Scientist: The target is ribosome-binding factor A from Bacillota, and the binder is a nanobody.

Target sequence: MGIRQEKINEQTQRELNEIIRSVKDYRITSVLFNITAARVSKDLSVAKIYYSALPTGKNAVDIKEINKGLVSANGYIRSELAKRLNLRITPKLTFEFDNTVEKAMHIEKVLKEIDDESINKQNS

Starting nanobody: QVQLQESGGGLVQAGGSLRLSCAASGRTSSLEAMGWFRQAPGKEREFVAAIILKVGKTYDADSVKGRFAISRDNAKNTVYLQMNSLKPEDTAVYYCAAGRNWYGALKESYLDYWGQGTQVTVSS

Structure prediction before any mutation:
Amino acid sequence: MGIRQEKINEQTQRELNEIIRSVKDYRITSVLFNITAARVSKDLSVAKIYYSALPTGKNAVDIKEINKGLVSANGYIRSELAKRLNLRITPKLTFEFDNTVEKAMHIEKVLKEIDDESINKQNS
Amino acid sequence: QVQLQESGGGLVQAGGSLRLSCAASGRTSSLEAMGWFRQAPGKEREFVAAIILKVGKTYDADSVKGRFAISRDNAKNTVYLQMNSLKPEDTAVYYCAAGRNWYGALKESYLDYWGQGTQVTVSS
């Protein structure tokens, strides 16, 4: 809500971006991963974590596999976050894929170069 | 942990071409993004171009689209900025920057390392 809450969210995002670099699960290490935002509850009991990912190979990003990797690594990530934030209560972490960056880049190009047909193909 | 060295700047006539180089040394395996920024006297530093190193995706500022191109040589840990059709308003100190997160190609705050800059002067 206030400035303190915004600082907690920003600090959480920064620390999670460092922590994710040490996660060893192949489903995470096989993609280029970024935490785009964190939303920590006021009582610090839960946090919703938004992420973006890019493939490192020819295949598209597999969100289901990434989410499985994040579930598998959740305990490690949560433990590291608690240490870095020096928190008495360790928030439960849920992760959600954030496609707004990809859509923003696509929309910018669409407005300059392409018609609605390409968007309909992606959505169908 | 990473040092960046720009080179290739100089004096060139309007309409001419110049290629800047930025060599990275140190813990370069951690780098995911590199880019070019520029700062003219009395102005704020502005984005020029960036690349996601592992996948080769590039981004250009509208002011240089069609004239400047960023490219990479991952074996040499070097990125280049090819500048064609140069204009006097391109006169600036050009800075190389790099980040450990691919999102640094989209958002300057993700860029961890900065070079000292190289002067480009375009005479009319």

What is the site like?

Colleague: It spans strands, helices and a loop, mixing hydrophobic, polar and charged side chains. Every structure and every gain or loss here is a computational estimate, not a measurement. Numbering is sequential along each chain, not by an antibody scheme.

Scientist: Take S30->N/N101->I. Binder S30 in CDR1 has no stable contact, while N101 in CDR3 hydrogen-bonds to target N17 and N34. Does this hurt or help?

Colleague: It hurts predicted binding badly, leaving no reliable pose. Isoleucine cannot make those hydrogen bonds and may offer little in return, though either substitution could be responsible.

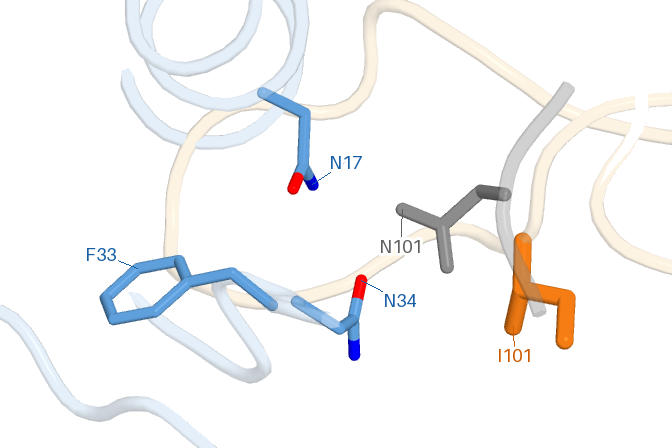
N101->I laid onto the earlier pose, with the old side chain gray, the new one orange, and target N17, F33 and N34 blue. These views use one predicted model apiece and draw its polar contacts as dashes; the text follows the consensus of the predictions, so the two can differ.

Scientist: A105->L/L111->Y changes two CDR3 residues with no lasting hold on the target. Does binding go down?

Colleague: Yes, predicted binding falls far below that of the start. The contacts don't explain it, though bulkier side chains might disturb the loop's shape.

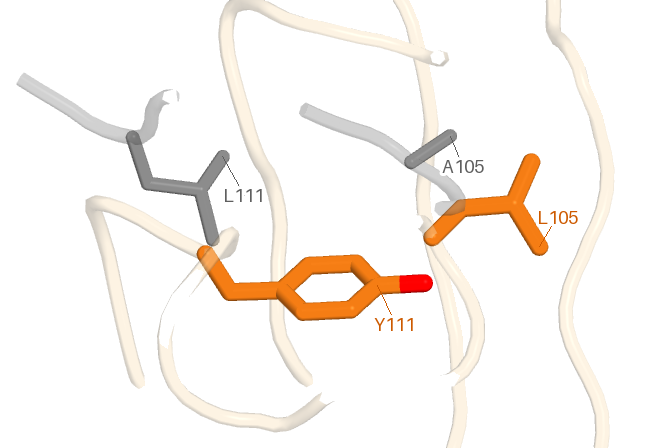
A105->L/L111->Y, with no target residue near enough to draw.

Scientist: N101->L/W102->F replaces binder N101 and its neighbor W102, which hydrogen-bonds to the target's L32 backbone and rests against L32, N34, S52, A53 and L54. Is binding stronger?

Colleague: No, it is predicted to weaken greatly, with no dependable placement. Phenylalanine is smaller and lacks tryptophan's ring NH, which may matter alongside the loss of asparagine.

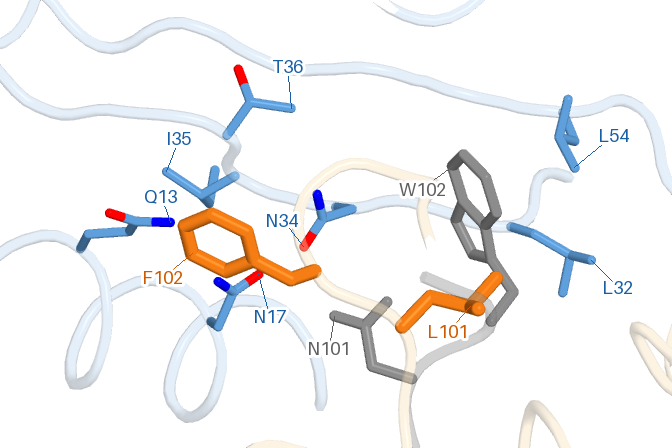
N101->L/W102->F on the earlier pose, near target N17, L32, N34 and L54.

Scientist: In I52->Y/W102->I, binder W102 changes along with I52, a CDR2 residue that grazes target L32 and L54. What happens to affinity?

Colleague: Computed affinity drops steeply, and the pose is uncertain. Isoleucine probably cannot cover the strand surface as tryptophan does, and tyrosine may crowd the same patch.

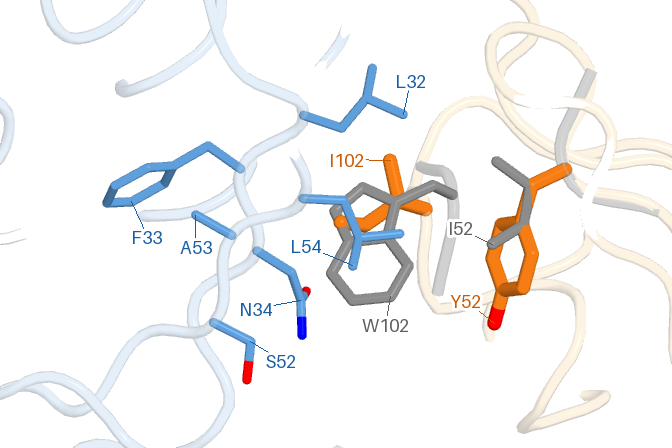
I52->Y/W102->I on the earlier pose, beside target L32, N34, S52 and L54.

Scientist: Binder R100 forms a salt bridge with target E18 and contacts R21, while binder Y103 lies against target N34, T36 and V101. Does R100->E/Y103->F help or hurt?

Colleague: It hurts severely in the prediction, and no trustworthy complex emerges. Glutamate could suit target R21, but repulsion from E18 may outweigh that. The missing tyrosine hydroxyl could also contribute.

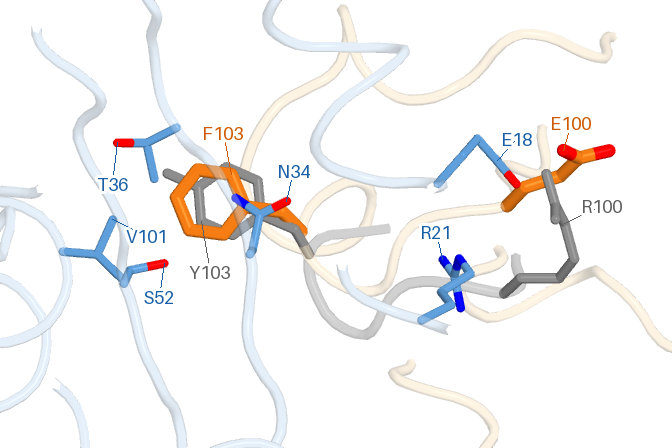
R100->E/Y103->F with target E18, R21, N34, T36 and V101.

Scientist: Binder L106 only brushes target V101, and binder L111 has no regular partner. After L106->S/L111->Y, does binding fall?

Colleague: Yes, modelled binding falls sharply. Such sparse contacts don't account for that; perhaps these leucines support CDR3 from within.

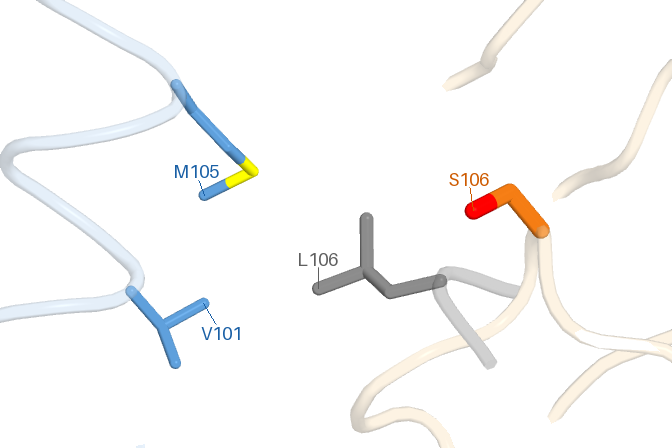
L106->S on the earlier pose, near target V101 and M105.

Scientist: S30->A/Y110->D changes the binder's unengaged S30 and its Y110, which hydrogen-bonds to target Q13, N34 and the I35 backbone. Does it bind more tightly?

Colleague: No, expected binding is much weaker, without a settled pose. Aspartate is probably too short to reach those partners, and its charge may be costly here.

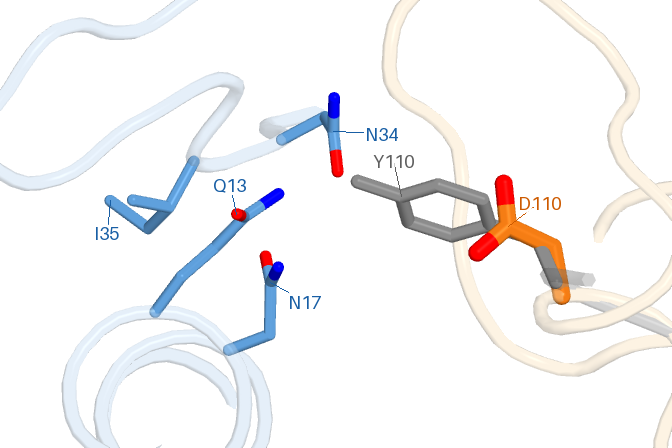
Y110->D on the earlier pose, with target Q13, N17, N34 and I35.

Scientist: N101->L/W102->Y alters the binder pair that touches target N17 and the strands around N34. Tell me what it does to affinity.

Colleague: It lowers predicted affinity greatly, leaving the placement unresolved. Tyrosine can donate a hydrogen bond, but from a different position than tryptophan, so it may miss the target's L32 backbone. Leucine could share the blame.

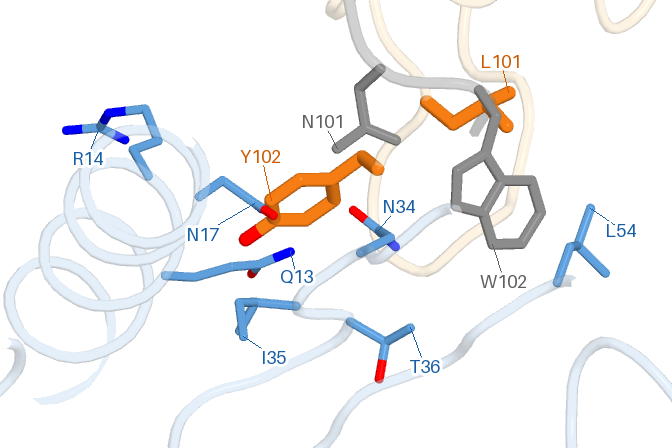
N101->L/W102->Y on the earlier pose, near target Q13, N17, N34 and L54.

Scientist: Binder Y59 in CDR2 skims target M105, and binder Y103 covers target N34, T36 and V101. Is Y59->S/Y103->L a help or a hindrance?

Colleague: A major hindrance to computed binding, with no credible pose. Both positions lose a ring, and the flat face of Y103 may be the greater loss, given its broader contact.

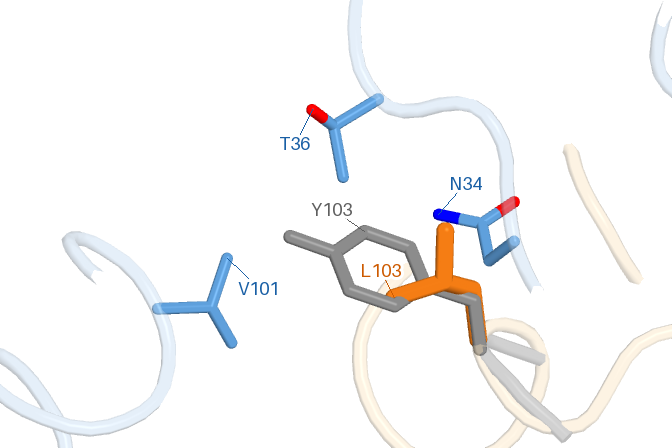
Y103->L on the earlier pose, beside target N34, T36 and V101.

Scientist: N101->E/W102->F replaces the binder side chains that hydrogen-bond to target N17, N34 and the L32 backbone. Does binding decline?

Colleague: Yes, the predicted decline is large and the pose unclear, so the start remains the current lead. Glutamate may sit poorly near target E18, while phenylalanine cannot keep the bond to the backbone.

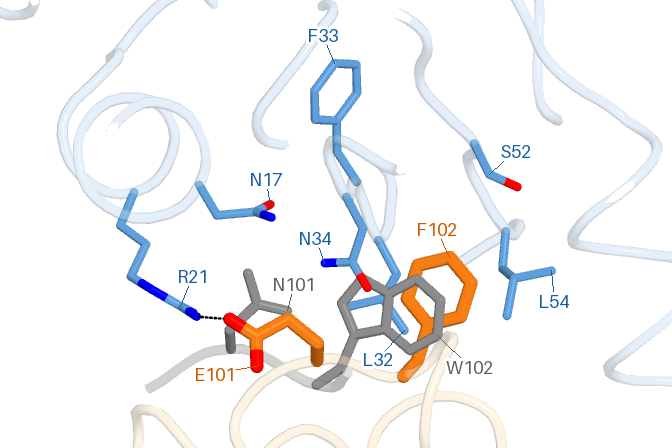
N101->E/W102->F with target N17, R21, L32, N34 and L54.

Scientist: Binder A33 in CDR1 makes no persistent contact, and binder N101 bonds to target N17 and N34. Does A33->T/N101->F give stronger binding than the current lead?

Colleague: Yes, stronger binding is predicted, and this variant becomes the current lead. Binder F101 lies against target N17 and E18, while T33 still has no stable contact. The pose shifts: binder E32 gains a salt bridge to target R21 and a hydrogen bond to N34, and binder I52 settles against target L54. In exchange, binder R100 stops packing against target R21, and binder Y110 lets go of target N34. A flat ring may suit this helix surface, although T33 could help indirectly.

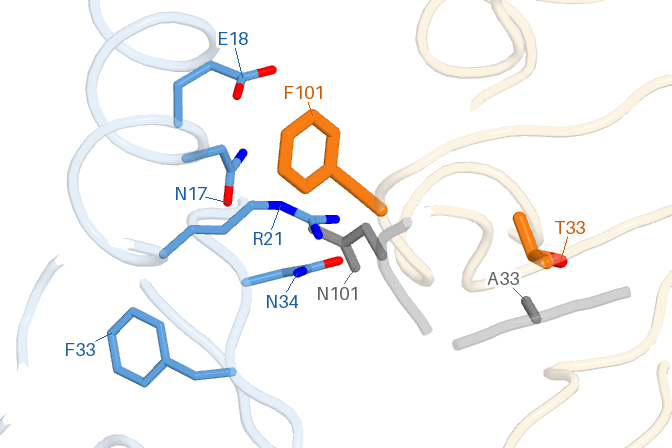
A33->T/N101->F with target N17, E18, R21, F33 and N34.

Scientist: On that new lead, binder V55 in CDR2 lightly touches target P55, and K107 in CDR3 has no consistent partner. What does V55->T/K107->L do to affinity?

Colleague: It lowers modelled affinity drastically and leaves the pose in doubt. The contacts offer no clear explanation.

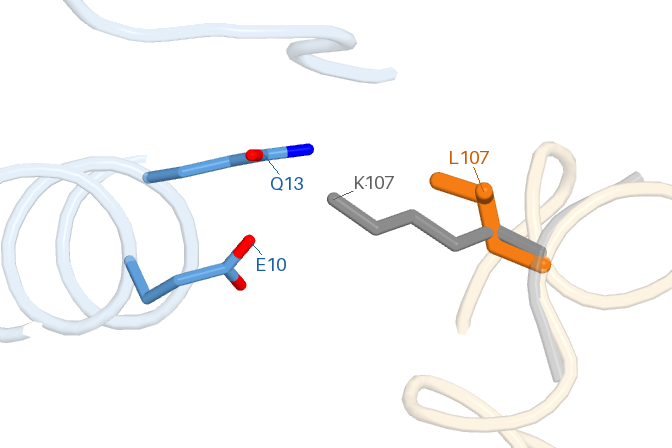
K107->L on the earlier pose, near target E10 and Q13.

Scientist: Binder F101 meets target N17 and E18, and binder W102 now reaches target V101 as well as the strands. Does F101->L/W102->F hurt or help?

Colleague: It hurts predicted binding greatly, with no convincing placement. Shrinking both side chains probably leaves the helix and strands less well covered.

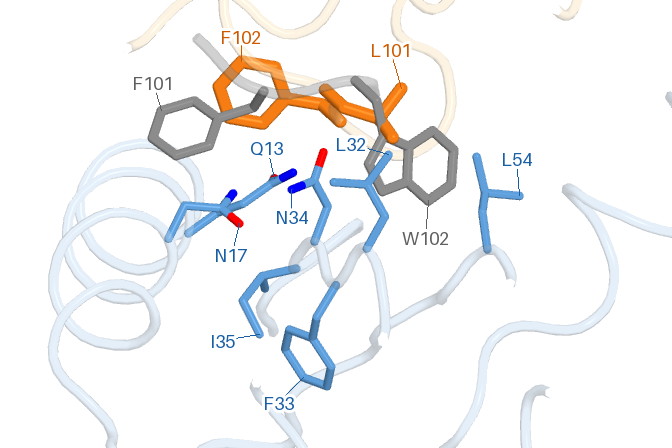
F101->L/W102->F on the earlier pose, with target N17, L32, N34 and L54.

Scientist: F101->I/D112->Q replaces the ring on target N17 and E18, plus binder D112, which forms a salt bridge with target R14. Does binding go down?

Colleague: Yes, a long way in the prediction, and the pose is unreliable. Branched isoleucine may fit poorly where the ring lies, and neutral glutamine cannot keep the salt bridge.

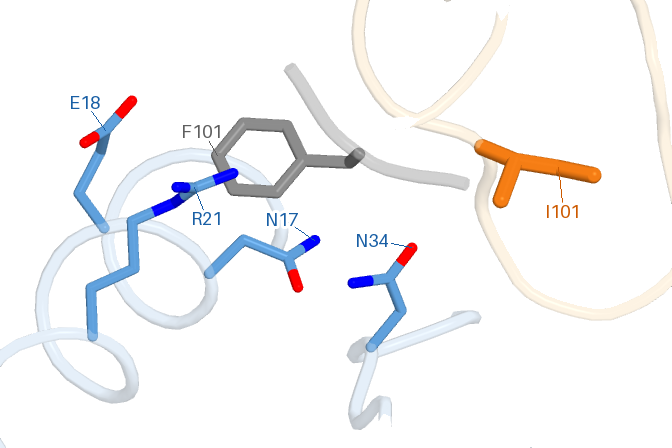
F101->I on the earlier pose, beside target N17, E18, R21 and N34.

Scientist: F101->I/W102->F changes the binder's adjacent rings, one on target N17 and E18, the other across the strands. Does stronger binding result?

Colleague: No, computed binding is far weaker, with no well-defined complex. Both replacements are hydrophobic, which suggests that size and shape matter too.

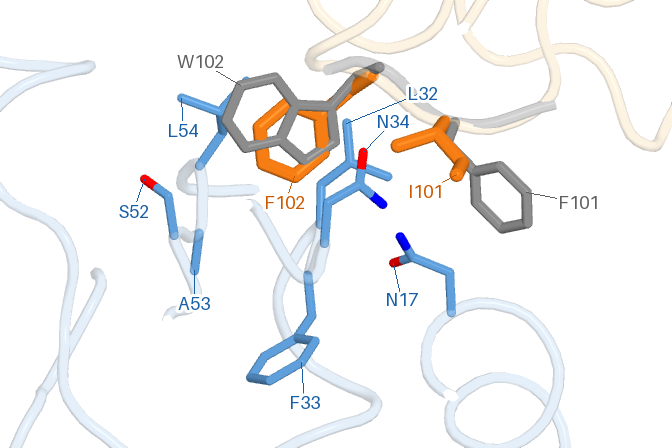
F101->I/W102->F on the earlier pose, near target N17, L32, N34 and L54.

Scientist: Binder S30 now just reaches target R21, and binder I52 rests on target L54. How does S30->A/I52->L affect affinity?

Colleague: It lowers predicted affinity, so the current lead stays. Binder A30 makes a backbone hydrogen bond to target R21, but binder L52 only grazes target L54. Moving the side chain's branch point may loosen that hydrophobic fit, though the two effects aren't separated.

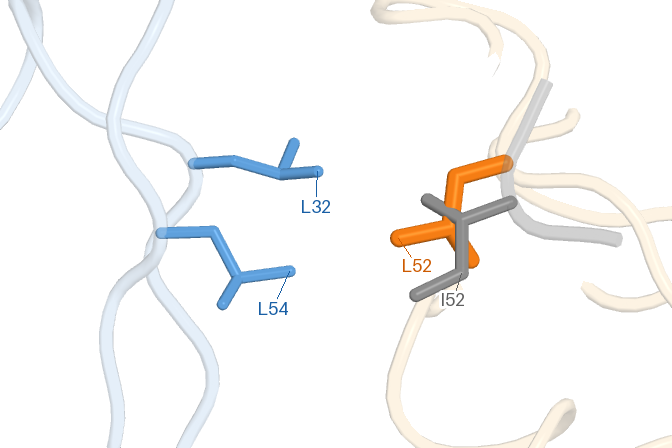
I52->L with target L32 and L54.

Scientist: Binder F101 lies on target N17 and E18, while binder Y110 now hydrogen-bonds to target Q13 and leans on Q13 and R14. Does F101->W/Y110->N help or hurt?

Colleague: It helps predicted binding, and this variant becomes the current lead. Binder W101 keeps target N17 and E18 and extends to R21 and N34. Binder N110 has no lasting contact, and the salt bridge from binder D112 to target R14 disappears. The larger ring plausibly outweighs those losses, but neither substitution appears alone.

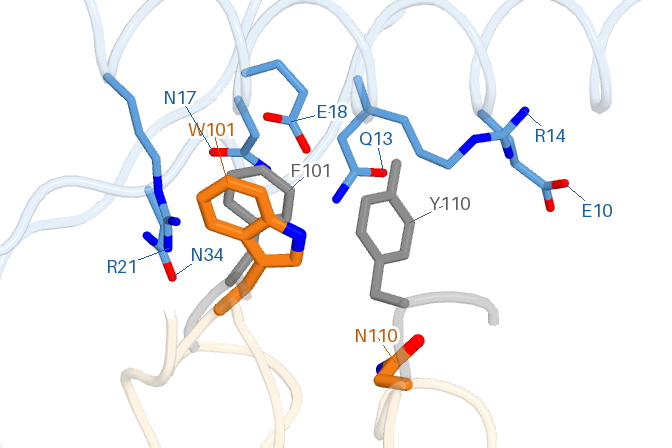
F101->W/Y110->N with target Q13, R14, N17, E18, R21 and N34.

Scientist: W101->T/Y103->L replaces that ring and binder Y103, which now hydrogen-bonds to target Q13, makes a backbone hydrogen bond with N34, and lies against N34 and T36. Does binding drop?

Colleague: Yes, expected binding drops heavily, with no secure pose, so neither substitution is kept. The smaller side chains probably leave gaps around target N34, and leucine cannot replace the tyrosine hydroxyl.

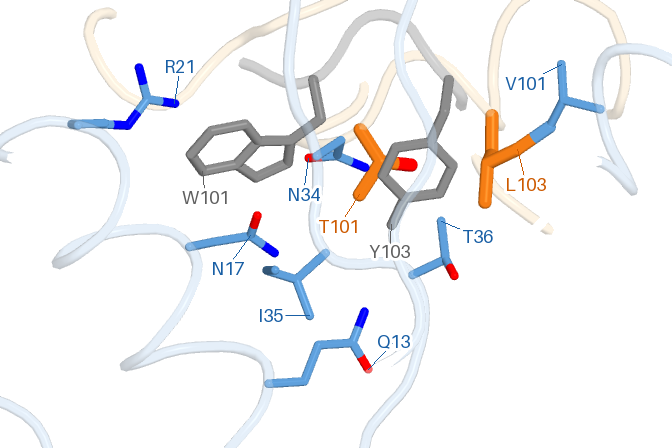
W101->T/Y103->L with target Q13, N17, R21, N34 and T36.

Scientist: Which design is best overall?

Colleague: The one carrying A33->T/N101->W/Y110->N. Its predicted binding is far better than that of the start, and its interface is modelled with confidence.

Final sequence: QVQLQESGGGLVQAGGSLRLSCAASGRTSSLETMGWFRQAPGKEREFVAAIILKVGKTYDADSVKGRFAISRDNAKNTVYLQMNSLKPEDTAVYYCAAGRWWYGALKESNLDYWGQGTQVTVSS

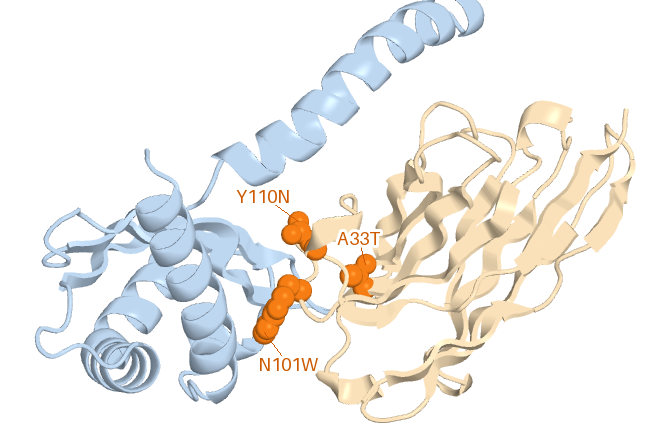
The whole final complex, with the target pale blue, the binder pale orange and side chains that differ from the start as orange spheres.

Scientist: So what does this target want from a binder?

Colleague: The predictions favor a run of large aromatics in CDR3 around target N34. Binder W101 covers the helix at target N17, E18 and R21. Binder W102 spans the strands, reaches target V101 and M105, and hydrogen-bonds to the L32 backbone. Binder Y103 lies on target N34 and T36 and bonds to Q13.

Around that core, the favored model pairs opposite charges, binder R100 with target E18 and binder E32 with target R21. It also keeps hydrophobic contact from binder I52 to target L54 and from binder Y59 to target M105. Contacts from binder positions 110 and 112 look dispensable with W101 present.

The predictions disfavor aliphatic residues, threonine or glutamate at binder position 101, smaller side chains at 102 or 103, acids at 100 or 110, and replacing I52. They also argue for caution with CDR3 residues that scarcely meet the target. Because every variant pairs two substitutions, each preference for a single position remains an inference.